# Editing a nanobody against FMN dependent NADH:quinone oxidoreductase

Target, FMN dependent NADH:quinone oxidoreductase: MNLFRLDASIRIDGSVSRGVADSVEAAWRGDQPHPAVLRRDLGAAPLPAGAWADAVTGGHLPAEQRTAPQTEALALAAELADEVLAADAYLLAVPLYNFGVPQHVKTWVDLLMTDPRLRPGSGQPLAGRPAALVVVRGGGYGPGTPREGWDHGTPWLRRIFGDVFGLDLHEVEAELTLAEVNPAMEALRGQAAQSLRDAHSTAQDHGRTLADRVRTPVG

Starting nanobody, numbered sequentially along its chain: QVQLVESGGGSVQAGGSLRLSCAASGRTDSIFAMAWFRQAPGKERENVAVILWSSSFTYYAESVKGRFTISRDNAKNTVYLQMNSLKPEDTAVYYCAATSVPRSGLYNPEKFDYWGQGTQVTVSS

Predicted starting complex, target first:
């Protein structure tokens, strides 16, 4: 019944990734008697830039030898890990920035992996839990486009969340999200509108799937 | 290994407030999450609120959302439940619970390993 939601868009208003994520969450809530959402908004409240280095270096020290920043960074990593470990389902809304994952998503994953419970090789405590992965792209990256093969973000997200953490991923994509504001993309606005409609429809389906997966039959 | 003792129950008129406390002792350094549950006469035990020990995350049953606040003081190993705008339907025995195991499903009482004795809350019309 507890959904962990990650937002990574640097835009608060007008964000396509937030809007598609809202469609997932609304469908998940509508199929739940007692929904709860823990939200980590990395776009609005990014993690401290030095925290990963402090967590790594502090993690090699006995607790009494740590600096105050190292102690704080390890406490932050434990907090982030606890949020993820406690969730029944996941909603991960990640825009593509500069052909890759947003820097603050990378920071968040790196901090999670300093916690012993979520390091690679920890036995995948999240394995099999359902997740919706929402990826949005300003342009088109599919076959026949000028940027075919240039998406280095989506494969990384699948590697981390699907392979390393073992989540059961249900993907939603929206492309051409800049078509309404970029004059050079005016001819693509019909395709962009269709991509957005399909994304919201798939998001609603995935929200219901997450809700179905977290319900436990009474024994 | 963890022992929990509730306090702060009592009788109050509808619209009133109470604050429950749950003091933890023993192996408190291993706590992952704490929660409040309640059981009214003839009803099943139900989740009221959950708090993660290392996170600011809390959640509440829909019936108490906006009226109840769970909080913790890790230095005192104590969890609180501030109950405002109380209604007769809030009448129940309130239980504090804890788990040392990182796990999901924390609305389910079967996920909690340690329980207090319970404290009675009675809200009259």
């Amino acid at each position: 019944m507890n959904l962990f939601r990650l937002d990574a868009s640097i835009r608060i208003d007008g964000s396509v990734s937030r809007g598609v994520a809202d469609s997932v969450e609304a469908a998940w809530r509508g199929d739940q008697p007692h929904p709860a959402v823990l939200r980590r908004d990395l776009g609005a409240a990014p993690l401290p830039a030095g925290a990963w280095a402090d967590a790594v270096t502090g993690g090699h020290l006995p607790a009494e030898q740590r600096t105050a920043p190292q102690t704080e960074a390890l406490a932050l990593a434990a907090e982030l890990a606890d949020e993820v470990l406690a969730a029944d389902a996941y909603l991960l809304a990640v825009p593509l920035y500069n052909f890759g994952v947003p820097q603050h998503v990378k920071t968040w994953v790196d901090l999670l992996m300093t916690d012993p419970r979520l390091r690679p090789g920890s036995g995948q405590p999240l394995a099999g839990r359902p997740a919706a992965l929402v990826v949005v792209r300003g342009g088109g990256y599919g076959p026949g486009t000028p940027r075919e093969g240039w998406d280095h973000g989506t494969p990384w997200l699948r590697r981390i969340f699907g392979d390393v953490f073992g989540l059961d991923l249900h993907e939603v994509e929206a492309e051409l999200t800049l078509a309404e504001v970029n004059p050079a993309m005016e001819a693509l606005r019909g395709q962009a509108a269709q991509s957005l409609r399909d994304a919201h429809s798939t998001a609603q389906d995935h929200g219901r799937t997450l809700a179905d997966r977290v319900r436990t039959p009474v024994g | 290994q963890v022992q929990l003792v509730e306090s702060g129950g009592g009788s109050v008129q509808a619209g009133g407030s109470l604050r429950l406390s749950c003091a933890a002792s023993g192996r408190t350094d291993s706590i992952f999450a704490m929660a409040w549950f309640r059981q009214a006469p003839g009803k099943e035990r139900e989740n009221v609120a959950v708090i993660l020990w290392s996170s600011s995350f809390t959640y509440y049953a829909e019936s108490v959302k906006g009226r109840f606040t769970i909080s913790r003081d890790n230095a005192k190993n104590t969890v609180y439940l501030q109950m405002n705008s109380l209604k007769p339907e809030d009448t129940a025995v309130y239980y504090c619970a804890a788990t040392s195991v990182p796990r999901s499903g924390l609305y389910n009482p079967e996920k909690f390993d340690y329980w207090g004795q319970g404290t009675q809350v009675t809200v009259s019309s």

All structures and binding outcomes here are computed predictions, untested by experiment.

## Step 1

Problem: Does p.Phe57Ala with p.Tyr59Asn strengthen or weaken the complex with the target?

Solution: The pair is predicted to weaken it greatly. In the starting binder, our first parent, both residues sit in CDR2: Phe57 rests against target Asn2 and Leu38, and Tyr59 against target Ala36. With both rings gone, the binder has no reliable placement. Lost packing is a likely cause, though we cannot apportion it between the edits. The parent stays.

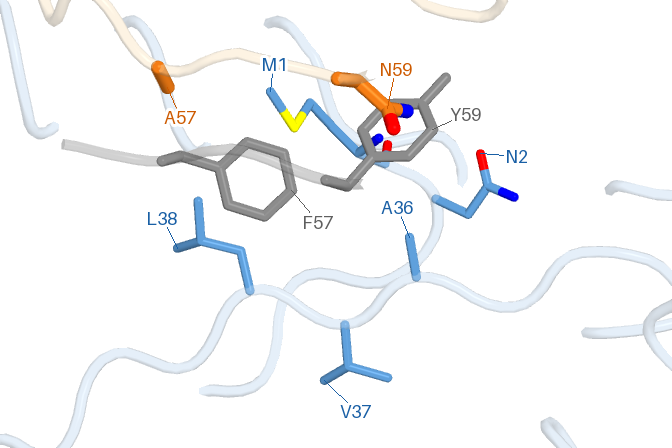
Binder edits p.Phe57Ala and p.Tyr59Asn, with old side chains gray, new ones orange, and target Met1, Asn2, Ala36, Val37 and Leu38 blue. These views use one predicted model apiece and draw its polar contacts as dashes; only those that persist from model to model count as bonds in the text.

## Step 2

Problem: How would you evaluate the effect of p.Phe32Tyr with p.Ser55Asp on affinity?

Solution: Predicted affinity decreases sharply. The parent's Phe32, in CDR1, lies against target Asp82, Leu85 and Ala86, while its Ser55, in CDR2, hydrogen-bonds to target Glu83. The variant's position is uncertain. Tyrosine may push a hydroxyl into a snug site, and aspartate may repel the glutamate. Neither edit is kept.

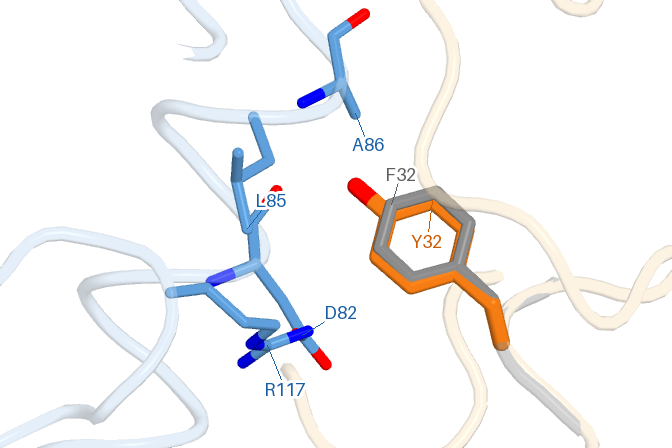
Binder edit p.Phe32Tyr, overlaid on the parent's pose, near target Asp82, Leu85, Ala86 and Arg117.

## Step 3

Problem: Can you predict the outcome of p.Phe32Arg for complex formation?

Solution: Complex formation is predicted to be disfavoured. A flexible, charged chain replaces the ring, and no convincing binding geometry emerges. Although target Asp82 offers an opposite charge, its neighbours Leu85 and Ala86 probably suit a nonpolar partner better. The binder keeps Phe32.

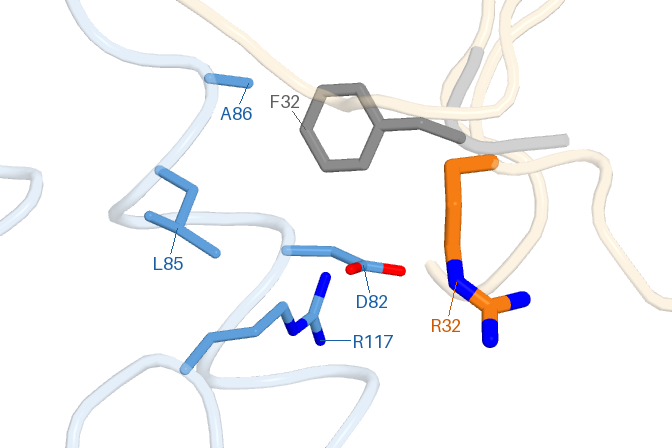
Binder edit p.Phe32Arg with target Asp82, Leu85, Ala86 and Arg117.

## Step 4

Problem: Can you tell me what p.Ser56Tyr does to affinity for the target?

Solution: It lowers the computed affinity. This CDR2 serine only grazes target Glu79, yet with tyrosine the binder cannot be placed with confidence. So faint a contact explains little; perhaps the loop has no room for a ring here. The serine stays.

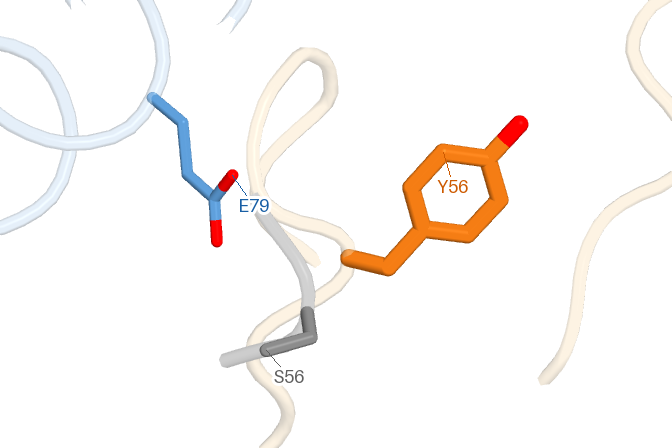
Binder edit p.Ser56Tyr beside target Glu79.

## Step 5

Problem: What is the expected binding outcome of p.Thr58Ala?

Solution: Improved binding is expected. Neither threonine nor alanine at this CDR2 position makes lasting contact with the target, so the contacts do not explain the gain. An indirect effect on the binder's flanking Phe57 and Tyr59 is conceivable. This variant becomes the parent.

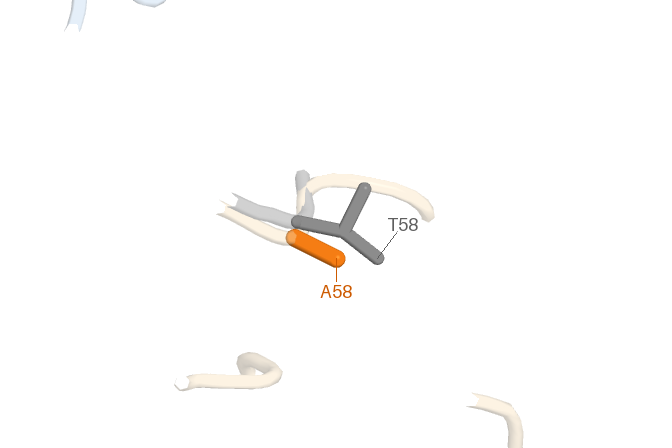
Binder edit p.Thr58Ala, with no target residue near enough to draw.

## Step 6

Problem: Does p.Leu52Ile weaken or strengthen binding to the target?

Solution: It weakens predicted binding. Both isomers touch target Ala86 from CDR2. Elsewhere, binder Ser54 gains packing against target Asp82 and binder Glu62 gains a backbone hydrogen bond with target His34, but binder Phe57 loses target Asn2. Isoleucine branches closer to the backbone and may shift the loop at a cost exceeding those gains. Leucine is retained.

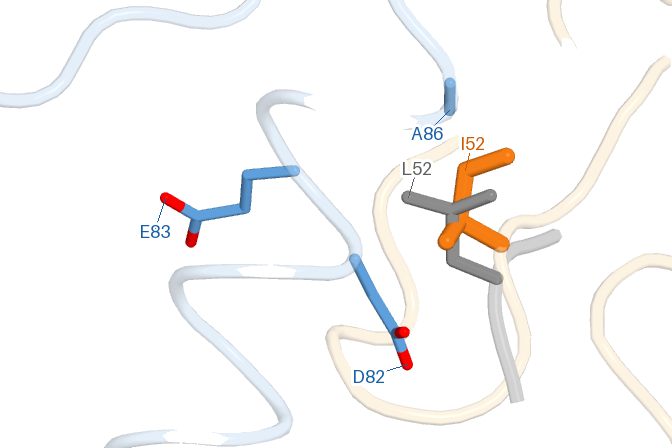
Binder edit p.Leu52Ile with target Asp82, Glu83 and Ala86.

## Step 7

Problem: Does p.Ser54Arg with p.Tyr107Asn strengthen or weaken the complex?

Solution: Together they strengthen the modelled complex. In CDR2, serine's hydrogen bond to target Asp82 gives way to a salt bridge, and the arginine also lies against target Ala78, despite the like charge of target Arg117 nearby. In CDR3, tyrosine packs against target Met1, which asparagine merely brushes.

Binder Leu52 and Ser55 also gain packing with target Glu83, and binder Ser104 gains a hydrogen bond to target Asp88. The salt bridge plausibly helps, but this step cannot separate the edits. Both pass into the new parent.

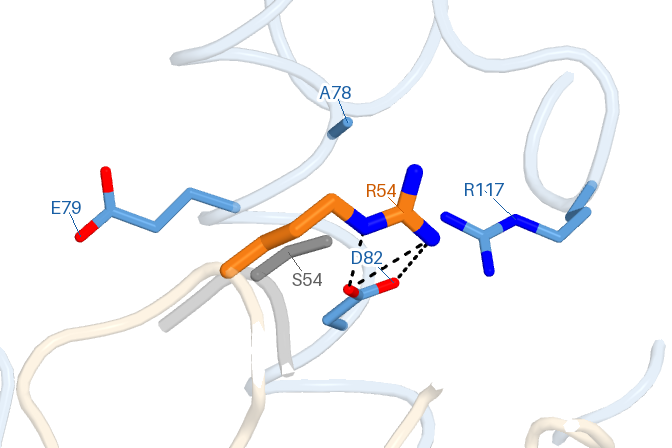
Binder edit p.Ser54Arg with target Ala78, Glu79, Asp82 and Arg117.

## Step 8

Problem: What effect does p.Leu52Phe with p.Tyr59Asn have on affinity?

Solution: Computed affinity decreases steeply. The parent's Leu52 fits against target Glu83 and Ala86, and its Tyr59 against target Asn2 and Ala36. The variant finds no dependable fit. Phenylalanine may crowd the target helix, or asparagine may leave the strands poorly covered. Both pairs containing p.Tyr59Asn fare badly, which is suggestive without isolating it. The parent stands.

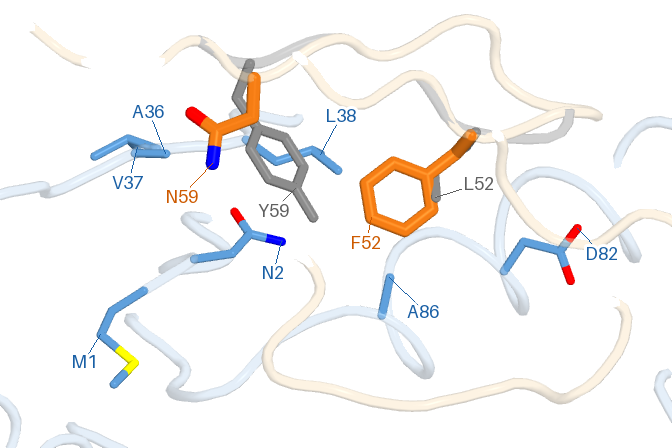
Binder edits p.Leu52Phe and p.Tyr59Asn, overlaid on the parent's pose, with target residues including Asn2, Ala36, Asp82 and Ala86.

## Step 9

Problem: What do you predict for complex formation with p.Phe32Tyr alone?

Solution: It is predicted to be strongly disfavoured. One added hydroxyl is enough to leave the binding arrangement unresolved. Phenylalanine's site against target Asp82, Leu85 and Ala86 seems intolerant of extra length or polarity, which also fits the arginine result. We discard the edit.

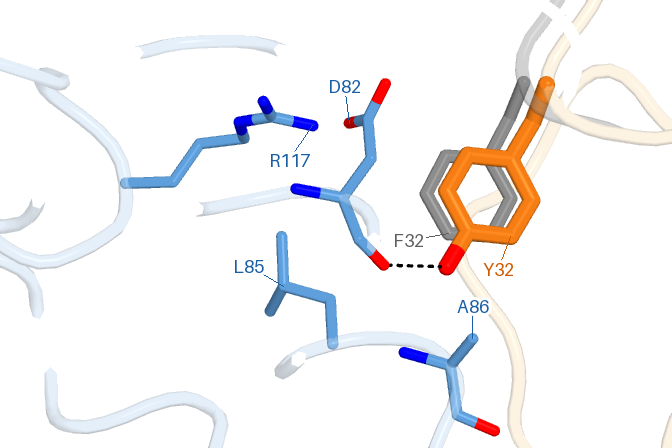
Binder edit p.Phe32Tyr with target Asp82, Leu85, Ala86 and Arg117.

## Step 10

Problem: Who can tell me what p.Arg54Asp does to affinity?

Solution: It lowers predicted affinity drastically. The salt bridge to target Asp82 loses its positive partner, and no trustworthy pose remains. A short acid probably suffers repulsion from target Asp82 and Glu79 that nearby Arg117 cannot offset. The parent is unchanged.

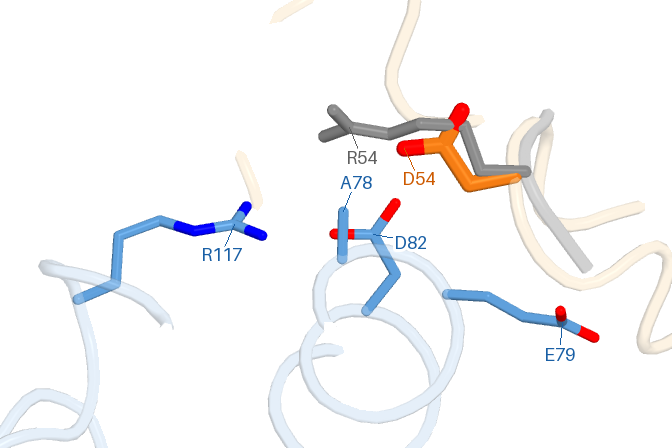
Binder edit p.Arg54Asp, overlaid on the parent's pose, near target Ala78, Glu79, Asp82 and Arg117.

## Step 11

Problem: What binding outcome should we expect from p.Arg54Ser?

Solution: Diminished binding is expected. Serine recovers its hydrogen bond to target Asp82 but gives up the salt bridge and the packing against target Ala78. Binder Ser55 also loses its hold on target Glu83. Because binder Asn107 remains, this reversal isolates the arginine and shows that it contributes in its own right. We keep it.

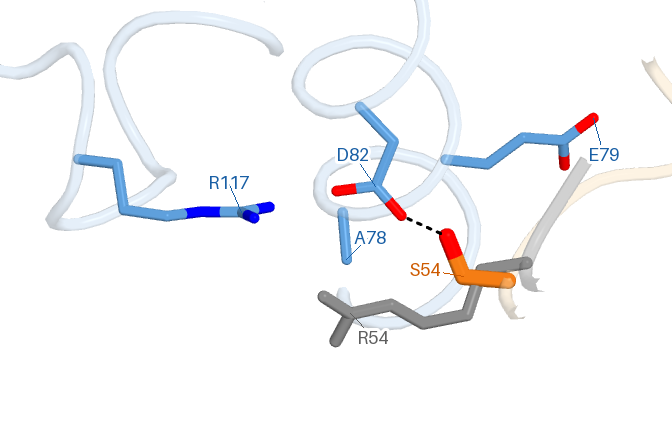
Binder edit p.Arg54Ser with target Ala78, Glu79, Asp82 and Arg117.

## Step 12

Problem: Does p.Ser104Glu weaken or strengthen binding?

Solution: It weakens binding in the prediction. The CDR3 serine touches and hydrogen-bonds to target Asp88. Glutamate keeps the packing and adds a salt bridge to target Arg129, but loses the hydrogen bond. Putting an acid beside that aspartate may cost more than the bridge repays. Serine stays.

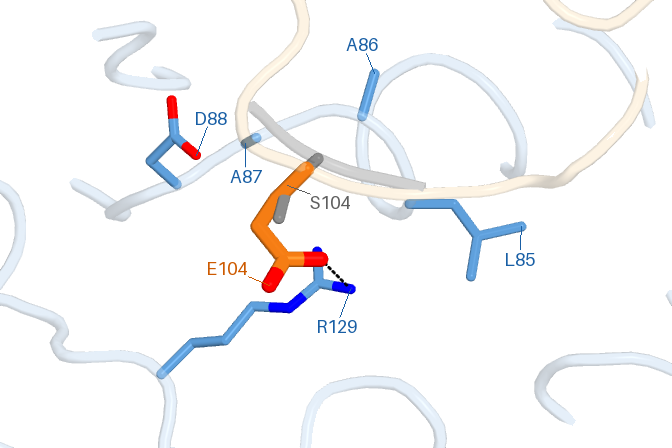
Binder edit p.Ser104Glu with target residues including Asp88 and Arg129.

## Step 13

Problem: Does p.Ser55Tyr strengthen or weaken the complex?

Solution: It weakens the modelled complex severely. Binder Ser55 nestles against target Glu79 and Glu83, hydrogen-bonding to the latter, whereas the variant has no well-defined docking position. Tyrosine also carries a hydroxyl, but on a ring that is probably too bulky here. The edit is dropped.

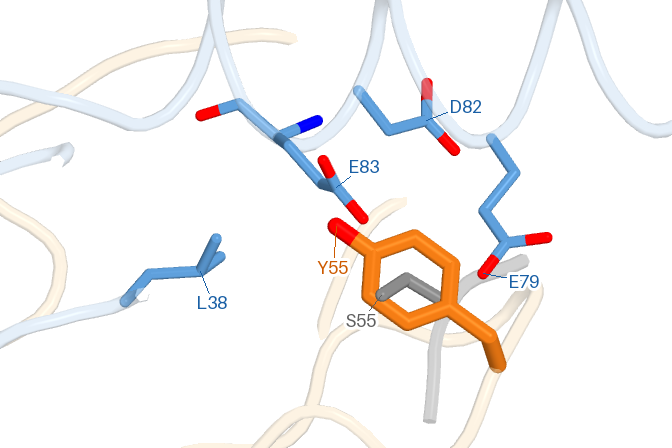
Binder edit p.Ser55Tyr with target Leu38, Glu79, Asp82 and Glu83.

## Step 14

Problem: How would you evaluate the effect of p.Phe57Arg on affinity?

Solution: Predicted affinity increases greatly. Phenylalanine lies against target Val37 and Leu38. Arginine preserves the Leu38 contact, forms a salt bridge with target Glu83 and hydrogen-bonds to the backbone of target Arg39. These additions apparently outweigh the like charge of target Arg40 close by.

Elsewhere, binder Arg54 reaches target Glu79, and the binder's framework Glu62 gains a salt bridge to target Arg29 and packing against target Pro35. Binder Leu52 and Ser55 let go of target Ala86 and Glu83, respectively. The edit is kept.

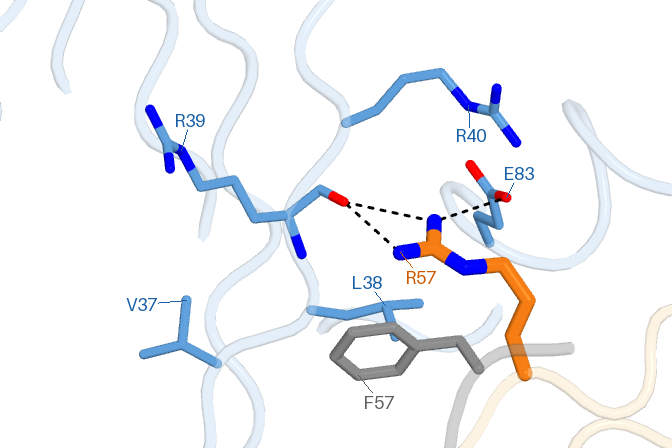
Binder edit p.Phe57Arg with target Val37, Leu38, Arg39, Arg40 and Glu83.

## What this target wants

The best design carries p.Ser54Arg, p.Phe57Arg, p.Thr58Ala and p.Tyr107Asn, and is predicted to bind far better than the starting nanobody.

Final sequence: QVQLVESGGGSVQAGGSLRLSCAASGRTDSIFAMAWFRQAPGKERENVAVILWRSSRAYYAESVKGRFTISRDNAKNTVYLQMNSLKPEDTAVYYCAATSVPRSGLNNPEKFDYWGQGTQVTVSS

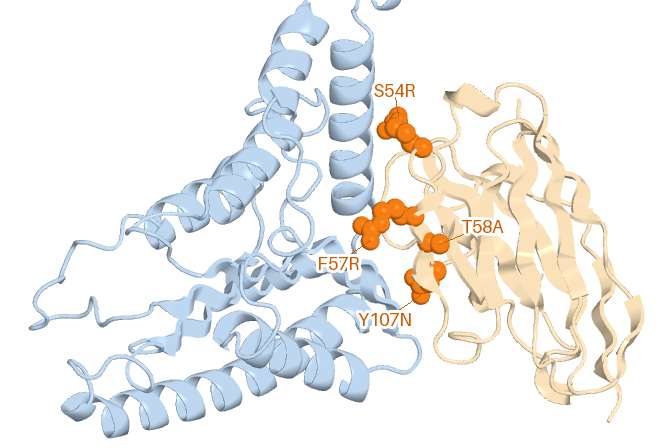
The whole final complex, with the target pale blue, the binder pale orange and side chains that differ from the start as orange spheres.

The predictions favour arginines at binder positions 54 and 57, paired with Asp82 and Glu83 on the target's acidic helix. Around them, they favour keeping the binder's nonpolar Phe32 and Leu52, small serines at 55 and 56, and Ser104 beside target Asp88. Alanine is preferred to threonine at 58, for unclear reasons. Binder Tyr59 seems worth keeping against the target's strands, though neither its contribution nor that of binder Asn107 is isolated.

They disfavour tyrosine or arginine at binder position 32, isoleucine at 52, bulky rings at 55 and 56, and acids at 54 and 104, where the binder faces the target's own aspartates.